The target was ribonuclease P protein component 2 from a Candidatus Aenigmatarchaeota archaeon.

Target sequence: MIQQEKLKILPPILREKERYISFRIISEETIVYSDLESSIWQTLLEFYGERGLSEMSMWLVKNLYNEVKKIGVIRCNNKSVSKVIAGLGLITRLGEGRVNFKIEKVSGTIRGLRL

Starting nanobody, numbered sequentially along the chain: QVQLQQSGGGLVQAGGSLRLSCAASGRTESILLMGWFRQAPGKEREFVGGIIWNDGDTTYADSVRGRFTISRDDAKATVYLQMNSLKPEDTAVYYCATILLKRSSSGSILEQIWGQGTQVTVSS

Predicted complex (target, then binder):
């Protein structure tokens, strides 16, 4: 049984702060959102385990994915930014195509990414 | 401009232990993560374990958790893999890898660097 009300009572200074990481996918091929999402989740789950991944509060922000420009956005807590970025570095292929990632900006707000 | 030199490996009886090491040379200040992968014949390369350089946090694949331990020497930019309670299924070529985050004017580029690989063979 999860104690949801106790989590909401935490003082603001103890709450996780959100960070947004914008990144560009360096690839010659079109990268479909679902393939990217699956690869990120599978890679980070394998590398950090279920507990580690859960502690990151990480997700790919679907409505901000730009398939044409190959720009994506990941939301996570402020303590996990380096781990998320390291995880992206572990992804070198999507399907048969080679990929790499360029980290564009890290910001506490989506507006600060200047997408 | 980062190179990885692996050492260790060899033949060992089941239940035995081995220690692998991986030394990074060159511009090591950009290291974000160092870790270990392995590839058995006819199988895909799989993650074994790694260490996040800035906080020392370690992580391990489920198949080796509790048996393998990663440690590091920050001054030498060297990571070690202590492999205990080895099983025949641990037989593989083990590769050290590092993830670098290189800064540029428009962002930061991720780069993977791989060591040369070392054979570990566990006999029953």
């Amino acid at each position: 049984m999860i104690q949801q009300e106790k989590l909401k009572i935490l003082p603001p200074i103890l709450r996780e702060k959100e960070r947004y990481i914008s990144f560009r996918i360096i690839s010659e091929e079109t990268i479909v959102y679902s393939d990217l999402e699956s690869s990120i989740w599978q890679t980070l789950l394998e590398f950090y385990g279920e507990r580690g991944l859960s502690e990151m509060s990480m997700w790919l922000v679907k409505n901000l994915y730009n398939e044409v420009k190959k720009i994506g956005v990941i939301r996570c807590n402020n303590k996990s930014v380096s781990k998320v970025i390291a995880g992206l570095g572990l992804i070198t292929r999507l399907g048969e195509g080679r990929v790499n990632f360029k980290i564009e900006k890290v910001s506490g707000t989506i507006r600060g990414l200047r997408l | 401009q980062v190179q990885l030199q692996q050492s260790g490996g060899g033949l060992v009886q089941a239940g035995g232990s081995l220690r692998l090491s991986c030394a990074a040379s060159g511009r090591t200040e950009s290291i974000l993560l160092m870790g270990w992968f392995r590839q058995a014949p006819g199988k895909e390369r799989e993650f074994v374990g790694g260490i996040i350089w800035n906080d020392g946090d370690t992580t391990y694949a489920d198949s080796v958790r509790g048996r393998f331990t990663i440690s590091r020497d920050d001054a030498k930019a060297t990571v070690y893999l202590q492999m205990n309670s080895l099983k025949p299924e641990d037989t593989a070529v083990y590769y050290c890898a590092t993830i670098l985050l290189k800064r540029s004017s428009s962002g930061s580029i991720l780069e993977q660097i791989w060591g040369q690989g070392t054979q570990v063979t566990v006999s029953s």

All structures and changes in binding described here came from computation, not experiment.

## Step 1: I99E/S108A

In the binder's CDR3, I99 lay against target G89 and L90, and S108 shared a backbone hydrogen bond with target I103. Replacing both was computed to be strongly unfavorable, and no reliable complex emerged. Alanine can keep a backbone bond, so a charge on the nonpolar helix face was the likelier cause, though the two were not separated.

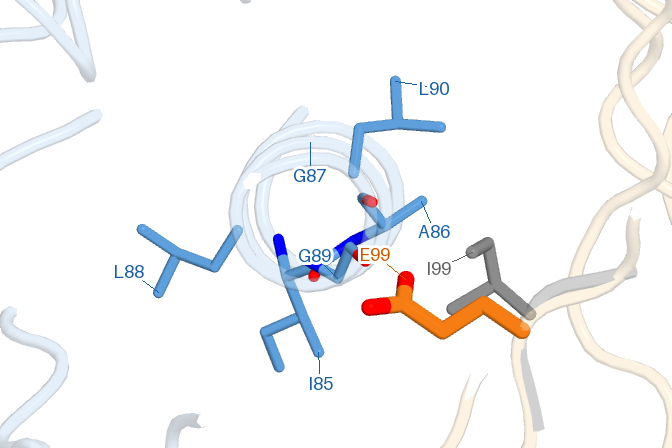
I99E laid onto the starting pose near target G89 and L90, with the old side chain gray, the new one orange and target residues blue. In every panel, a dashed line is a polar contact in that particular model; a bond that most other predictions lack is treated as absent in the text.

## Step 2: L33V/L110E

L33 of CDR1 touched target F47 and A86. L110 of CDR3 covered target L88 and G89, and its backbone bonded to target N100 and F101. The pair was computed to be highly unfavorable, leaving the binding mode uncertain. A shorter side chain at 33 or a buried carboxylate at 110 could have been responsible.

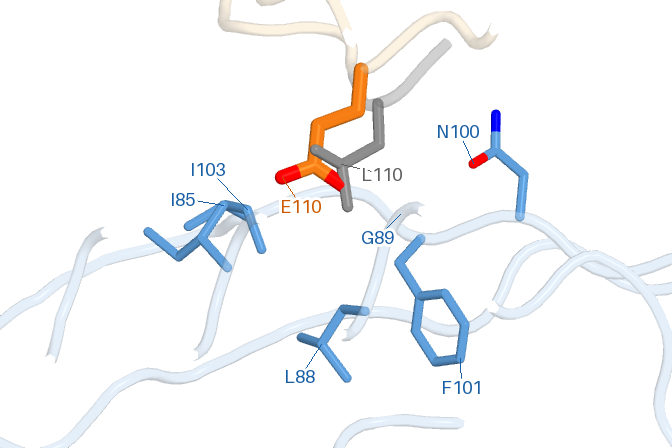
L110E laid onto the starting pose beside target L88, G89, N100 and F101.

## Step 3: N54I

N54 in CDR2 formed a hydrogen bond with target S82. Isoleucine here was computed to be unfavorable. It found no lasting partner, and nearby packing shifted, with binder L101 leaving target I85. The serine hydroxyl probably suited a polar neighbor better. The starting design remained the reference, the best design so far.

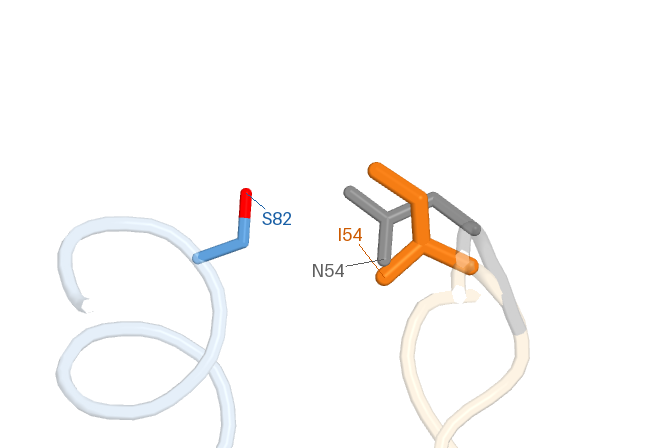
N54I beside target S82.

## Step 4: T59N/Q112I

T59 in CDR2 rested on target F47 and bonded to its backbone, while Q112 in CDR3 bonded to the backbone of target G89 and touched T92. Together the substitutions were computed to be favorable, and both entered the reference. N59 lay against target Y48, I112 only grazed the target, and binder L110 gained contact with target I103. Better seating of CDR3 may have helped, but neither substitution could be credited alone.

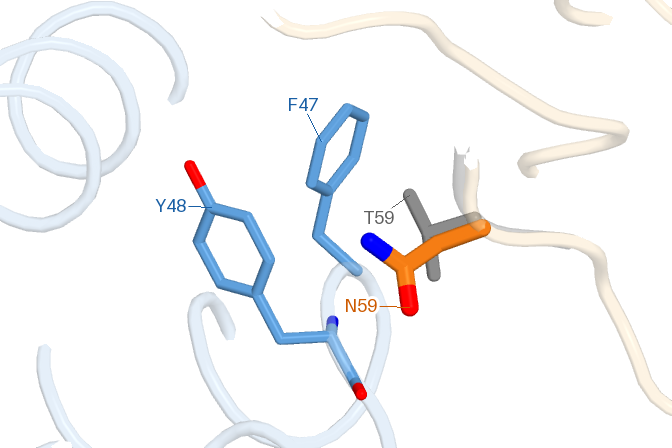
T59N beside target F47 and Y48.

## Step 5: S104R/I109M

Within CDR3, S104 had no persistent partner and I109 leaned on target K102. This change was computed to be favorable and was carried forward whole. R104 also stayed free of the target, whereas M109 reached both target I26 and K102. Flexible methionine may have fitted the strand surface better, although a contribution from R104 was not excluded.

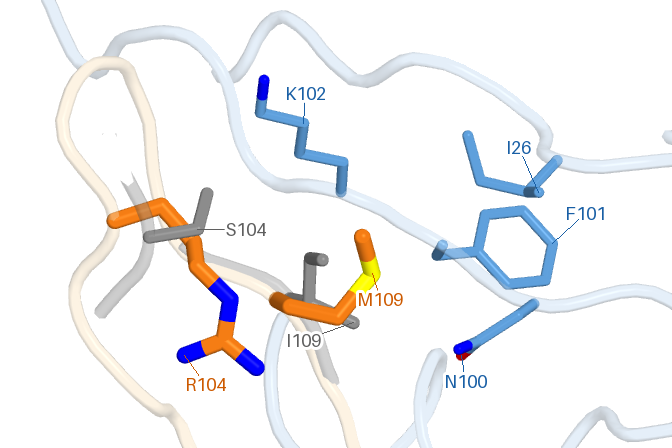
S104R/I109M with target I26, N100, F101 and K102.

## Step 6: N59F/L110S

Binder N59 touched target Y48, and L110 now sat among target I85, L88, G89 and I103. The double substitution was computed to be strongly unfavorable. F59 met target F47 and Y48, while S110 still made hydrogen bonds to target N100 and F101 but lost all of leucine's packing. Emptying that hydrophobic site was a plausible cause, though F59 may have shared the cost.

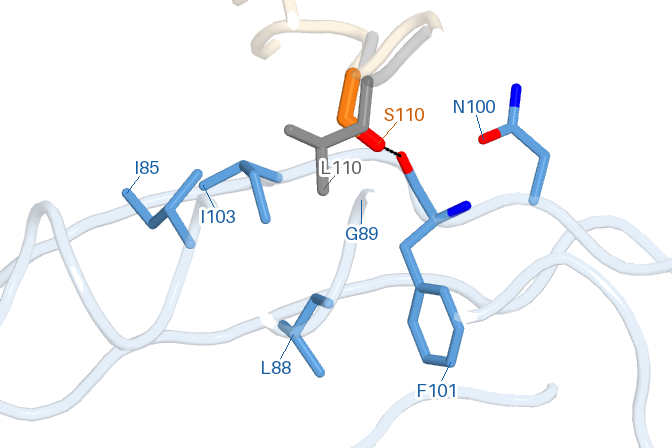
L110S among target I85, L88, G89 and I103.

## Step 7: M109R

Binder M109 lay across target I26 and K102. Arginine was computed to be very unfavorable. It traded both contacts for a hydrogen bond to target N100, which probably could not repay the lost packing or offset a positive charge near the target's lysine.

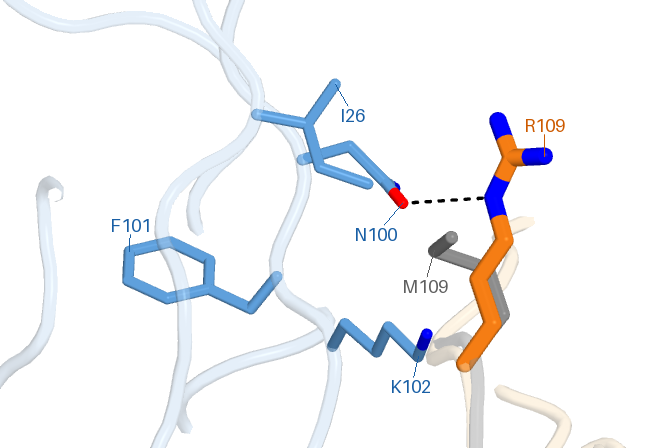
M109R near target I26, N100 and K102.

## Step 8: D55L/L110I

D55 in CDR2 formed a salt bridge with target K83, and binder L110 occupied its hydrophobic site. Though partly conservative, the change was computed to be strongly unfavorable. L55 merely touched the lysine, I110 kept leucine's partners, and binder L101 lost target I85. The broken ion pair was one likely cost, and isoleucine's branching next to the bonded backbone may have been another.

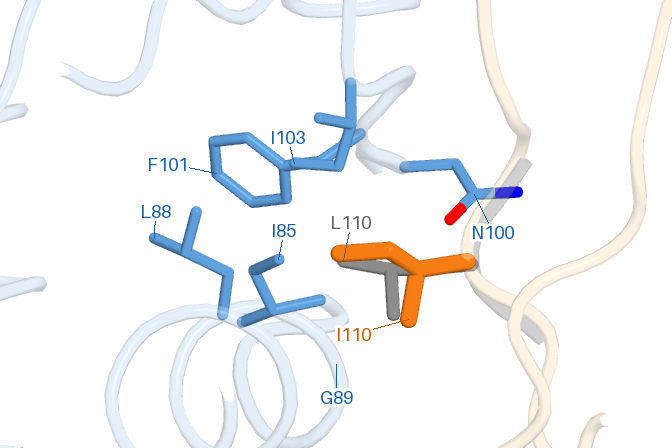
L110I with target I85, L88, G89, F101 and I103.

## Step 9: I52Y

I52 in CDR2 rested against target Y48 and K83. Tyrosine was computed to be favorable and joined the reference. Its ring kept both partners and added target S82, presumably covering more of the helical surface. Elsewhere, binder L33 gained target L90 and N59 bonded to the backbone of target E46, while binder L32 left target I85 and L110 lost its bond to target N100.

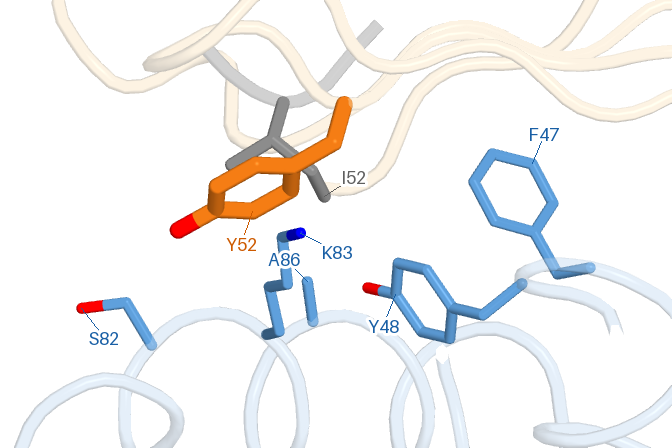
I52Y among target F47, Y48, S82 and K83.

## Step 10: L33W

Binder L33 contacted target F47, A86 and L90. Tryptophan was computed to be roughly neutral and was not retained. It kept only target F47, and the D55 salt bridge disappeared, but binder F37 reached target L90, L32 regained target I85 and Y52 bonded to target Y48. Gains and losses apparently balanced around the larger ring.

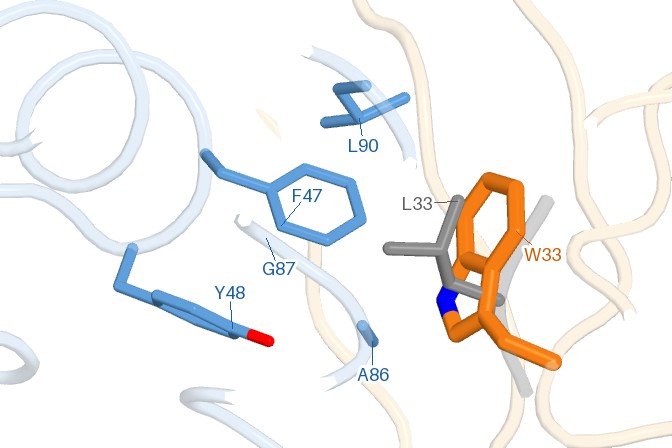
L33W near target F47, A86 and L90.

## Step 11: N59L

Binder N59 bonded to the backbone of target E46 and lay against target F47 and Y48. Leucine was computed to be highly unfavorable, and the complex could not be placed with confidence. Although similar in size, it lacked the amide that probably satisfied a backbone carbonyl at the end of this helix.

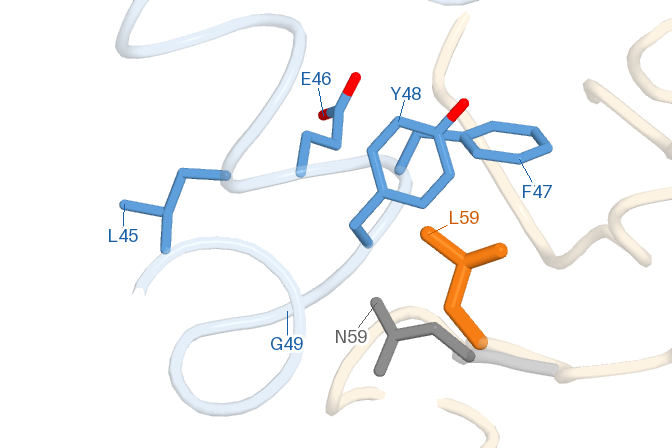
N59L laid onto the reference pose beside target E46, F47 and Y48.

## Step 12: I112Y

Binder I112 touched only target T92. Tyrosine at this position was computed to be strongly unfavorable and yielded no dependable pose. The ring may have crowded the site or disturbed CDR3, but the lone contact did not explain so large an effect.

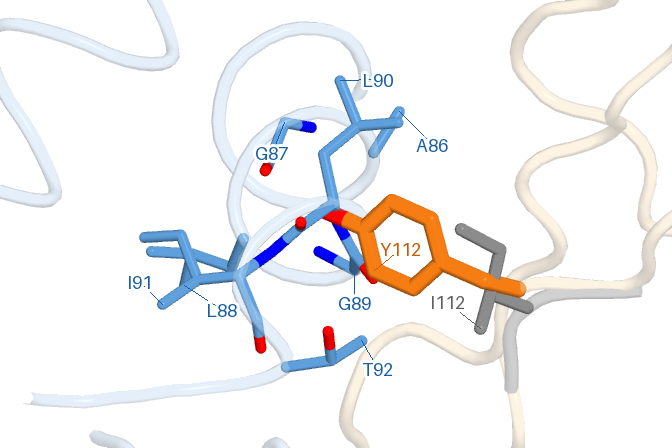
I112Y laid onto the reference pose near target G89, L90 and T92.

## Step 13: I99L/M109R

Binder I99 covered target A86, G89 and L90, while M109 lay along target I26 and N100 to K102. The combination was computed to be very unfavorable, with no well-defined complex. M109R had been costly alone in step 7 and could account for this, leaving the effect of I99L unknown.

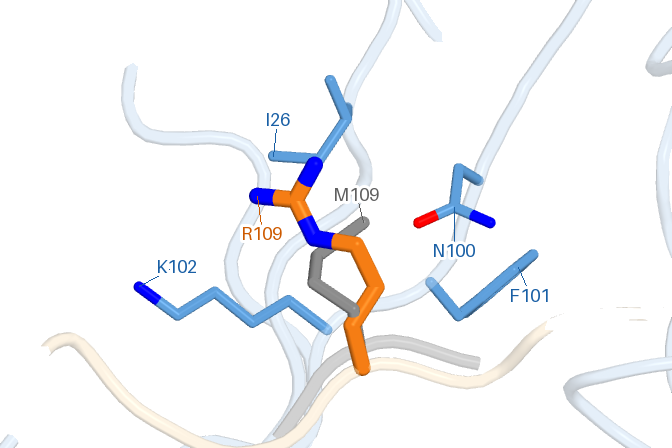
M109R near target I26, N100, F101 and K102.

## Step 14: L33G/N59M

Binder L33 spanned target F47, A86 and L90, and N59 held the backbone of target E46. Changing both was computed to be strongly unfavorable, and docking became unreliable. Glycine removed a packing side chain and methionine removed a hydrogen-bond donor, so either could have mattered.

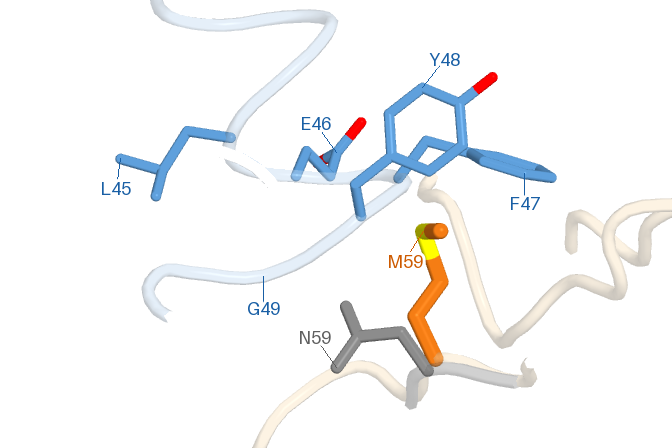
N59M laid onto the reference pose beside target E46, F47 and Y48.

## Step 15: Y52F

Binder Y52 sat against target Y48, S82 and K83. Removing its hydroxyl was computed to be favorable, and F52 passed into the reference. The same partners remained, and binder L110 recovered its backbone bond to target N100. The ring thus seemed to supply the benefit at 52, while the hydroxyl may have been costly to desolvate.

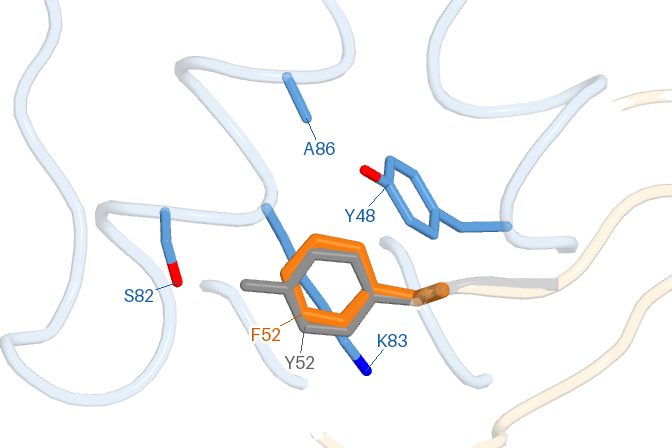
Y52F among target Y48, S82, K83 and A86.

## Step 16: N59D

Binder N59 still bonded to the backbone of target E46 beside target F47 and Y48. Aspartate was computed to be highly unfavorable, and no trustworthy pose was found. It matched asparagine in shape, but could not donate a hydrogen bond and probably faced repulsion from the target's glutamate.

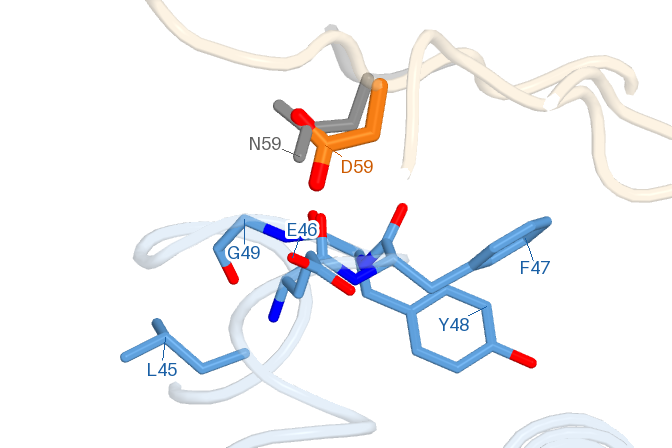
N59D laid onto the reference pose beside target E46, F47 and Y48.

## What the target favored

The best design came from step 15 and carried I52F/T59N/S104R/I109M/Q112I. It was predicted to bind far better than the start, with a confidently modelled interface.

Final sequence: QVQLQQSGGGLVQAGGSLRLSCAASGRTESILLMGWFRQAPGKEREFVGGIFWNDGDTNYADSVRGRFTISRDDAKATVYLQMNSLKPEDTAVYYCATILLKRRSSGSMLEIIWGQGTQVTVSS

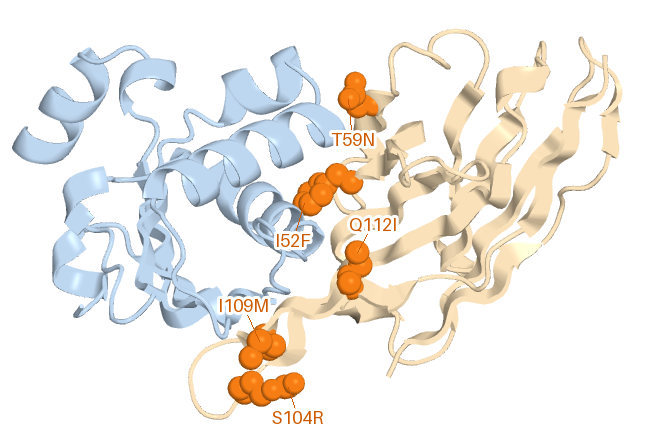
The final complex, with the target pale blue, the binder pale orange and side chains that differ from the start as orange spheres.

The predictions favored a nonpolar core, with binder L32, L33, I99 and L101 against the target helix bearing I85, A86, G89 and L90. Binder L110 sat between that helix and target I103, while the backbone of binder 108 and 110 paired with the adjoining target strand. Beside them, position 109 favored methionine against target K102.

In CDR2, the predictions favored an aromatic ring without a hydroxyl at 52, a polar residue at 54 and a neutral hydrogen-bond donor at 59, with D55 and D57 paired to target K83. They argued against isoleucine at 54, leucine or aspartate at 59, arginine at 109 and tyrosine at 112. Charge at 99, the removal of D55 and any replacement of L110 also looked risky, though these were tested only alongside other substitutions.